# Side-chain swaps in a nanobody against a putative cyanobacterial endonuclease

A tryptophan on a short strand, with several acidic residues nearby, marks this site on a putative restriction endonuclease domain-containing protein from Cyanobacteriota. Binding was never measured; all structures and outcomes here were computed predictions.

Target: MTITLAAPLNQIVLSPGSAMTVSGLTWQHYQLLLEELGDDRATRLTYSNGVLEIRMPSQLHEIINRLLSKIIFALAEELELESVDLGSTTWNREDLDQGIEPDSCFFIQNAHRVQGINPDIPSDLPPDLVVEVDIASASDRKLAIYQAPGVPELWVYGKGRVKILDLRGEQVTEAERSLAFPAIASEQLHAWIVLRERETDLMVVKTVRQFCKTLGQ

Starting nanobody: QVQLQESGGGLVQAGGSLRLSCAASGTTVSERLTGWYRQAPGKEREFVATISSSGYTNYADSVKGRFTISRDNAKNTVYLQMNSLKPEDTAVYYCAVIKSLFRRRGEDYAYWGQGTQVTVSS

Numbering runs sequentially along each chain, not by an antibody scheme. Each round made swaps in the incumbent, the best binder design up to that point.

## Round 1: phenylalanine in place of Leu101, valine in place of Phe102

In the binder's CDR3, Leu101 lay along target Trp91 to Arg93, hydrogen-bonding backbone to backbone with Asn92. Phe102 nestled among target residues including Leu86, Trp91, Phe107 and Ile121. The swaps were predicted to be highly unfavorable for binding. No reliable complex emerged. Valine may have been too short for that hydrophobic patch, though the swaps were not separated.

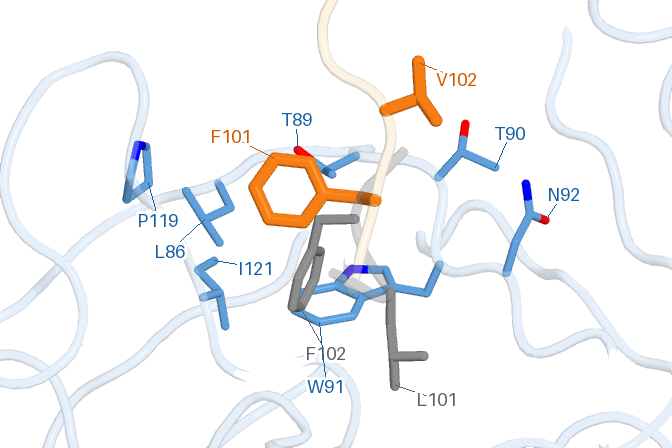
Phe101 and Val102 near target Trp91, Asn92 and Ile121, with old side chains gray, new ones orange and target residues blue. Each close-up shows one of several predicted models, with close polar atoms joined by dashes; the text follows the consensus of the predictions, so the two can differ.

## Round 2: tyrosine in place of Leu33, arginine in place of Tyr109

Leu33 of CDR1 contacted target Arg93 and Ser123, while Tyr109 of CDR3 rested against target Glu94 and hydrogen-bonded to its backbone. This variant was predicted to be much less able to bind. Its placement was uncertain; crowding at 33 or loss of the ring at 109 could have been responsible.

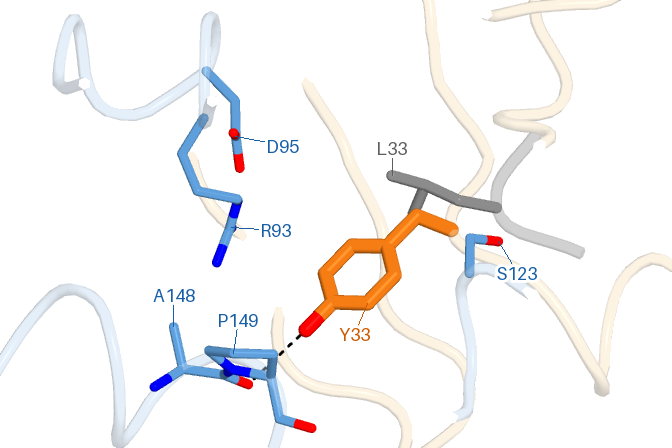
Tyrosine in place of Leu33, near target Arg93, Asp95 and Ser123.

## Round 3: tyrosine in place of Lys99, asparagine in place of Tyr109

Lys99 of CDR3 only grazed target Asp120, Ile121 and Ser123; Tyr109 held target Glu94. The variant was modelled as a far worse binder than the incumbent. It found no dependable binding position, perhaps because asparagine could not match tyrosine's reach, or because a positive charge had gone from beside Asp120.

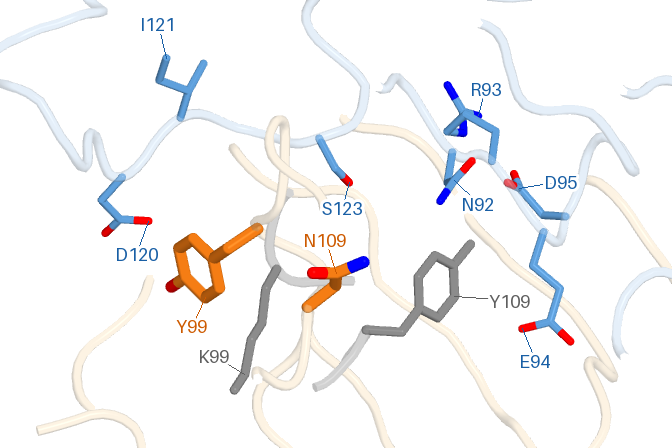
Tyr99 and Asn109 with target Glu94, Asp120 and Ser123.

## Round 4: tyrosine in place of Arg32, isoleucine in place of Leu33

In CDR1, Arg32 formed a salt bridge with target Asp120, and Leu33 hydrogen-bonded through its backbone to target Ser123. With these swaps, predicted affinity fell steeply. The model could not settle on a complex. Tyrosine cannot supply the charge for that bridge, a plausible cause, although isoleucine may have contributed.

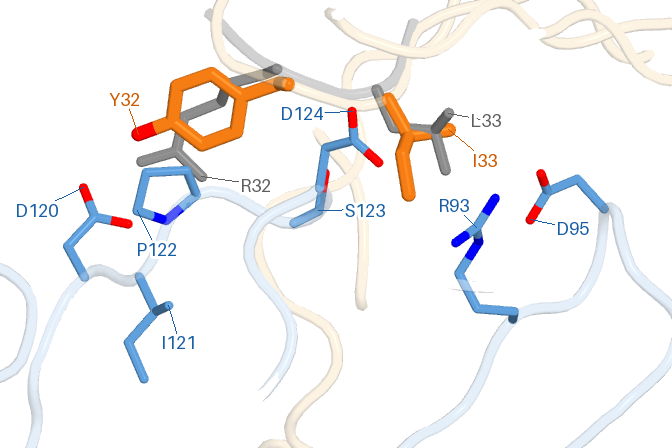
Tyr32 and Ile33 beside target Arg93, Asp120 and Ser123.

## Round 5: alanine in place of Ser100, lysine in place of Arg104

Within CDR3, Ser100 brushed target Ile121 and Ser123, and Arg104 hydrogen-bonded to the backbone of target Pro119. The predicted effect was much weaker binding. No trustworthy arrangement was found, and the contacts did not explain so large a response to such mild swaps.

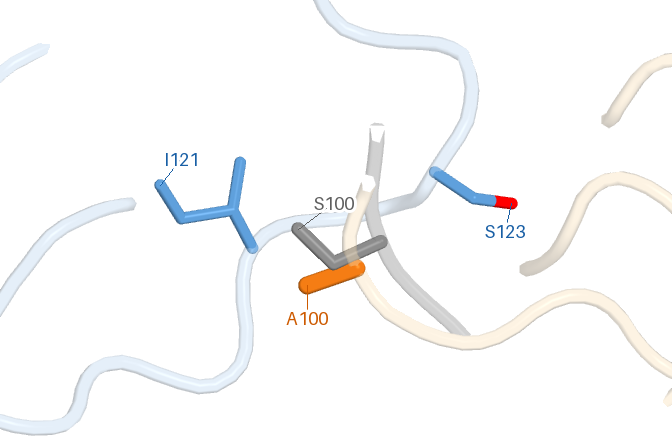
Alanine in place of Ser100, near target Ile121 and Ser123.

## Round 6: asparagine in place of Arg32, threonine in place of Arg104

Both binder arginines reached one target loop, Arg32 at Asp120 and Arg104 at Pro119. The swaps were expected to leave the nanobody binding far less tightly. Its position was again unresolved, consistent with a need for the Asp120 salt bridge, though both charges had been removed together.

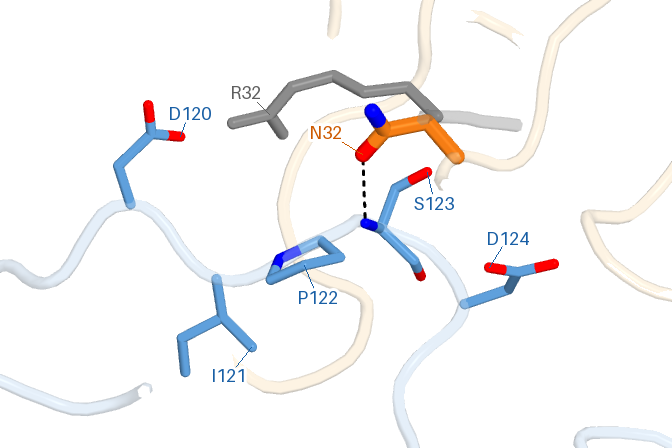
Asparagine in place of Arg32, beside target Asp120 to Asp124.

## Round 7: tyrosine in place of Ser52, methionine in place of Phe102

Ser52 of CDR2 scarcely reached target Asp124, while Phe102 occupied the hydrophobic patch around target Trp91. The pair was predicted to be favorable for binding and became the incumbent. Tyr52 lay against target Asp95 and Asp124 and hydrogen-bonded to Asp95. Met102 kept target Thr89, Trp91 and Ile121 but covered less than phenylalanine had. Tyrosine's added reach may have supplied the gain, with flexible methionine an adequate substitute.

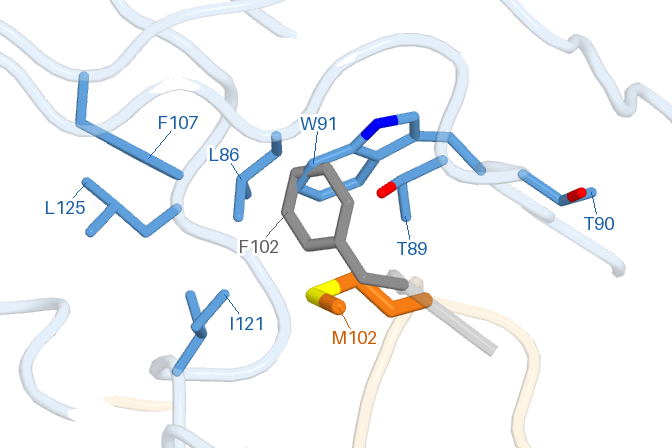
Methionine in place of Phe102, among target Thr89, Trp91 and Ile121.

## Round 8: threonine in place of Ile98, glutamine in place of Arg103

In CDR3, Ile98 contacted target Ser123. Arg103 lay against target Leu34, formed a salt bridge with Glu35 and paired backbones with Thr90. This variant was expected to be less able to bind. Thr98 preserved its contacts, and Gln103 kept the backbone bond while adding hydrogen bonds to target Gln31 and Asn92. These apparently did not make up for the lost salt bridge.

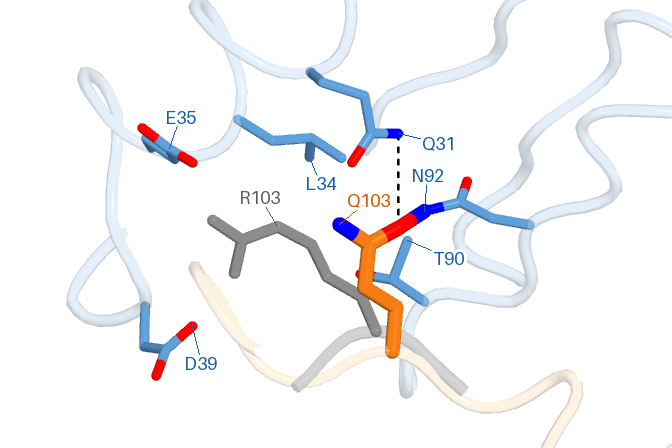
Glutamine in place of Arg103, near target Gln31, Glu35 and Asn92.

## Round 9: alanine in place of Ser53, proline in place of Ser100

Ser53 of CDR2 hydrogen-bonded to target Asp124 through both side chain and backbone; Ser100 skimmed target Ser123. The variant was computed to be a much worse binder than the incumbent. No convincing complex formed. Alanine lacked the hydroxyl for Asp124, and proline may have distorted CDR3.

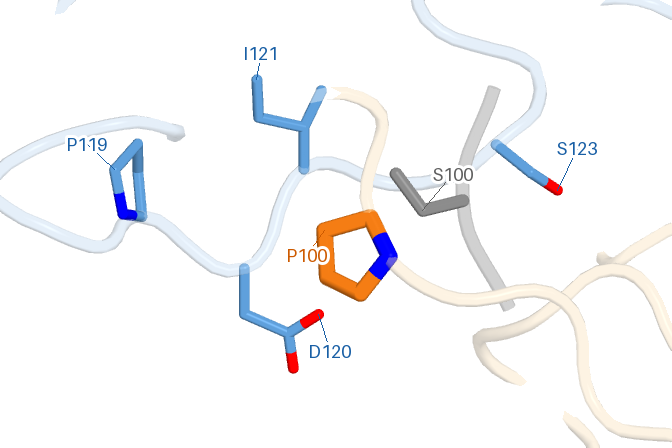
Proline in place of Ser100, near target Pro119, Ile121 and Ser123.

## Round 10: valine in place of Leu33, asparagine in place of Ser100

Leu33 made a backbone hydrogen bond to target Ser123, which Ser100 touched only lightly. Predicted affinity dropped with these swaps. Val33 kept the bond and contacted target Ser123 and Asp124, while Asn100 stayed peripheral. Elsewhere, binder Arg103 lost its salt bridge to target Glu35, a possible indirect cause.

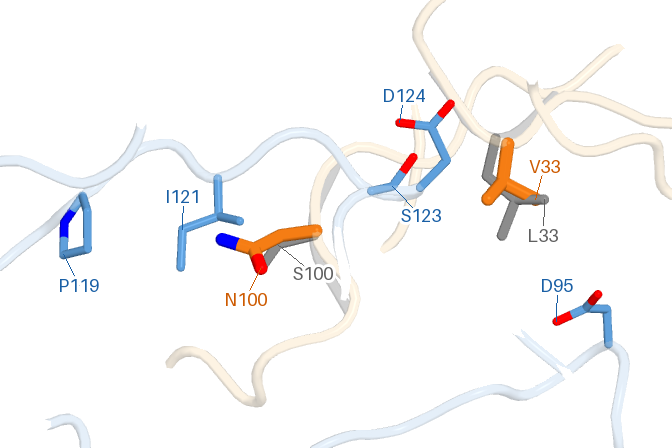
Val33 and Asn100 with target Ile121, Ser123 and Asp124.

## Round 11: tyrosine in place of Leu101, aspartate in place of Arg103

Leu101 contacted target Trp91, Arg93 and Ser123, and Arg103 paired with target Glu35. The predicted effect was weaker binding. Tyr101 retained the backbone bond to target Asn92 but left Trp91, and Asp103 made no lasting contact. Reversing the charge near an acidic helix was probably the main cost.

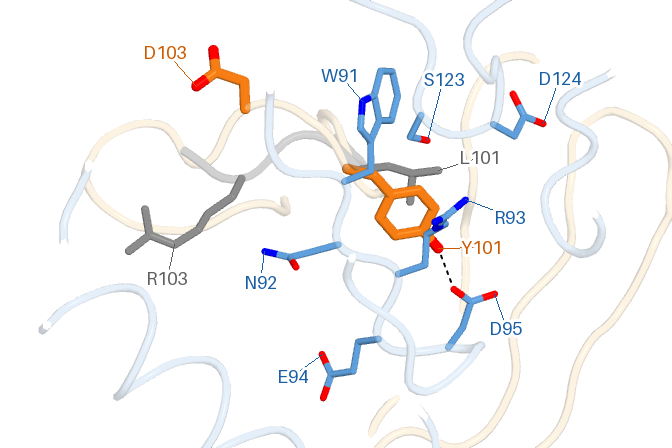
Tyr101 and Asp103 near target Trp91, Asn92 and Arg93.

## Round 12: lysine in place of Tyr56, glycine in place of Tyr109

Tyr56 of CDR2 rested on target Pro149, while Tyr109 was only marginally touching target Glu94 in this incumbent. As modelled, the swaps left the nanobody binding less tightly. Lys56 merely grazed target Ala148, and Gly109 had no stable partner. Losing aromatic surface may have outweighed new framework contacts with target Gln28 and Glu94.

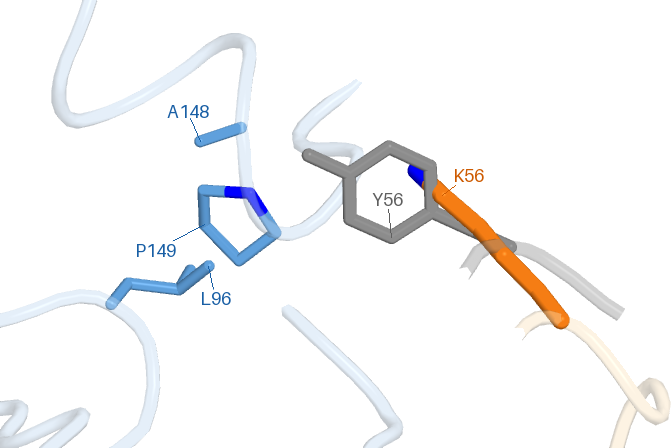
Lysine in place of Tyr56, near target Ala148 and Pro149.

## Round 13: valine in place of Leu101, threonine in place of Arg104

Leu101 paired backbones with target Asn92, and Arg104 bonded to the backbone of target Pro119. These swaps were predicted to favor binding and were carried forward. Val101 kept the pairing, Thr104 added a bond from its own backbone to Asn92, and binder Leu33 settled against target Arg93, Ser123 and Asp124, although Tyr52 let go of target Asp95. Valine's preference for extended backbones may have suited the strand. The tolerance of Thr104 also suggested that Arg32 was the costlier loss in round 6.

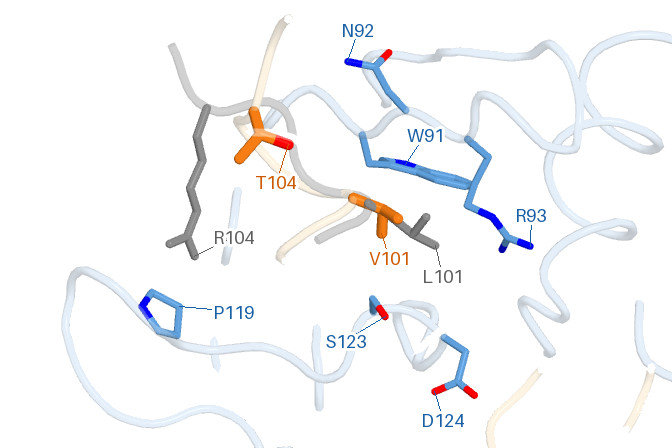
Val101 and Thr104 near target Asn92, Arg93 and Pro119.

## Round 14: phenylalanine in place of both Arg32 and Ser53

Arg32 held target Asp120, and Ser53 held target Asp124. This variant was expected to be far less able to bind. It could not be placed reliably, presumably because nonpolar rings offered the carboxylates neither charge nor hydrogen bonds.

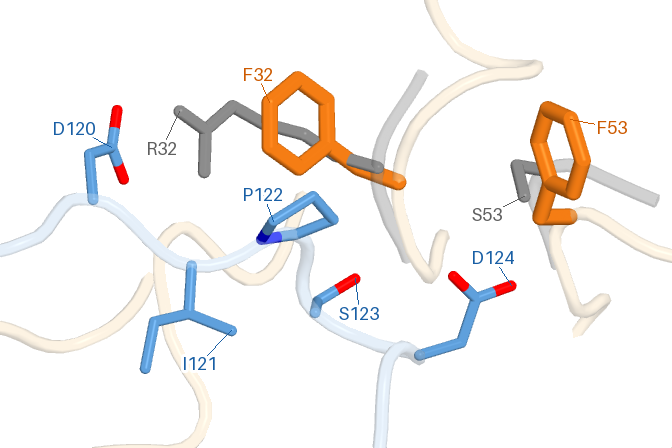
Phe32 and Phe53 beside target Asp120 and Asp124.

## Round 15: arginine in place of both Ser100 and Thr104

Ser100 had no persistent partner, and Thr104 bonded through its backbone to target Asn92. The variant was modelled as a better binder than the incumbent and replaced it. The restored Arg104 lay against target Asn118 and hydrogen-bonded to it, while Arg100 only brushed Asn118 and Pro119. Binder Arg103 gained a salt bridge to target Asp39 and contact with Leu34 and Thr90. Extra positive charge plausibly suited this acidic surface, but neither swap was tested alone.

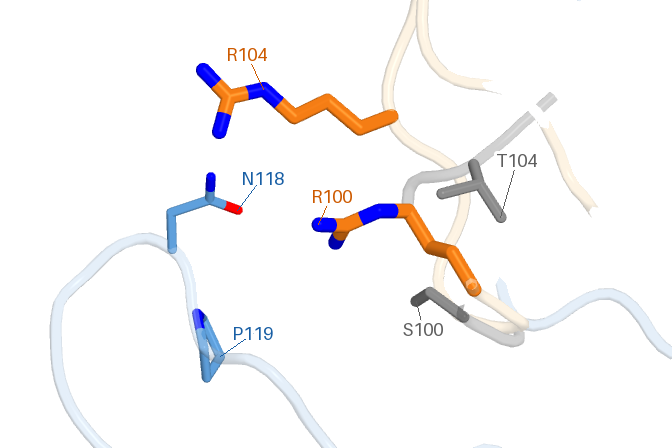
Arg100 and Arg104 near target Asn118 and Pro119.

## Round 16: aspartate in place of Tyr52, phenylalanine in place of Tyr109

Tyr52 now hydrogen-bonded to target Arg93 and lay against Asp124. Tyr109 contacted target Asn92 and bonded to the Glu94 backbone. With these swaps, predicted affinity fell sharply. Asp52 put a negative charge close to target Asp124, and Phe109, lacking the hydroxyl, hardly reached Glu94. Repulsion and lost hydrogen bonds probably both counted.

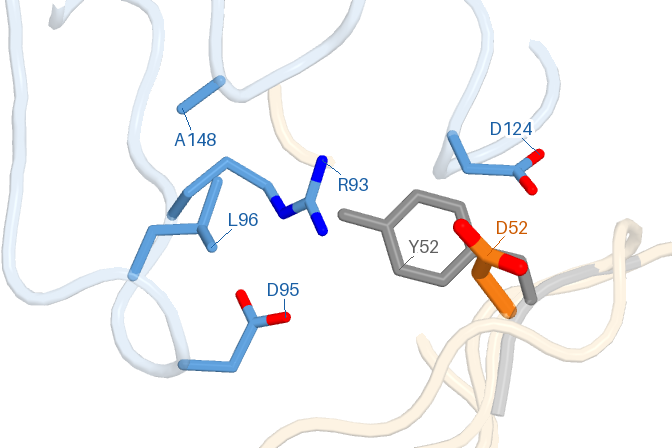
Aspartate in place of Tyr52, near target Arg93, Asp95 and Asp124.

## The final design

The round 15 design was best overall, with a confidently modelled interface and far better predicted binding than the start. It differed by Tyr52, Arg100, Val101 and Met102.

Final nanobody: QVQLQESGGGLVQAGGSLRLSCAASGTTVSERLTGWYRQAPGKEREFVATIYSSGYTNYADSVKGRFTISRDNAKNTVYLQMNSLKPEDTAVYYCAVIKRVMRRRGEDYAYWGQGTQVTVSS

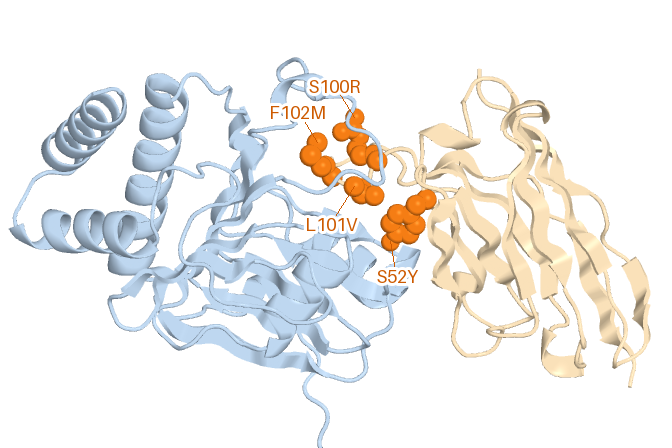
The final complex, with the target pale blue, the binder pale orange and side chains changed from the start as orange spheres.

## What the target wants

The predictions favored a CDR3 whose backbone paired with target Thr90 and Asn92 through binder positions 103 and 101. Aliphatic side chains suited 101, and methionine or phenylalanine at 102 covered target Trp91 and Ile121.

Around that core, they favored positive or hydrogen-bonding partners for the target's acids: binder Arg32 for Asp120, Arg103 for Glu35 and Asp39, Ser53 for Asp124, and tyrosines at 52 and 109 beside Asp124 and Glu94. Binder Leu33 and Ile98 held target Ser123, framework Tyr37, Arg45 and Phe47 met target Glu94 and Asp95, and position 104 accepted arginine or threonine, depending on context.

Because swaps came in pairs, individual effects remained inferences. The predictions argued against aspartate at binder 52 or 103, removing the charge at 32 or 103, losing the hydroxyl at 53 or 109, and replacing Leu33.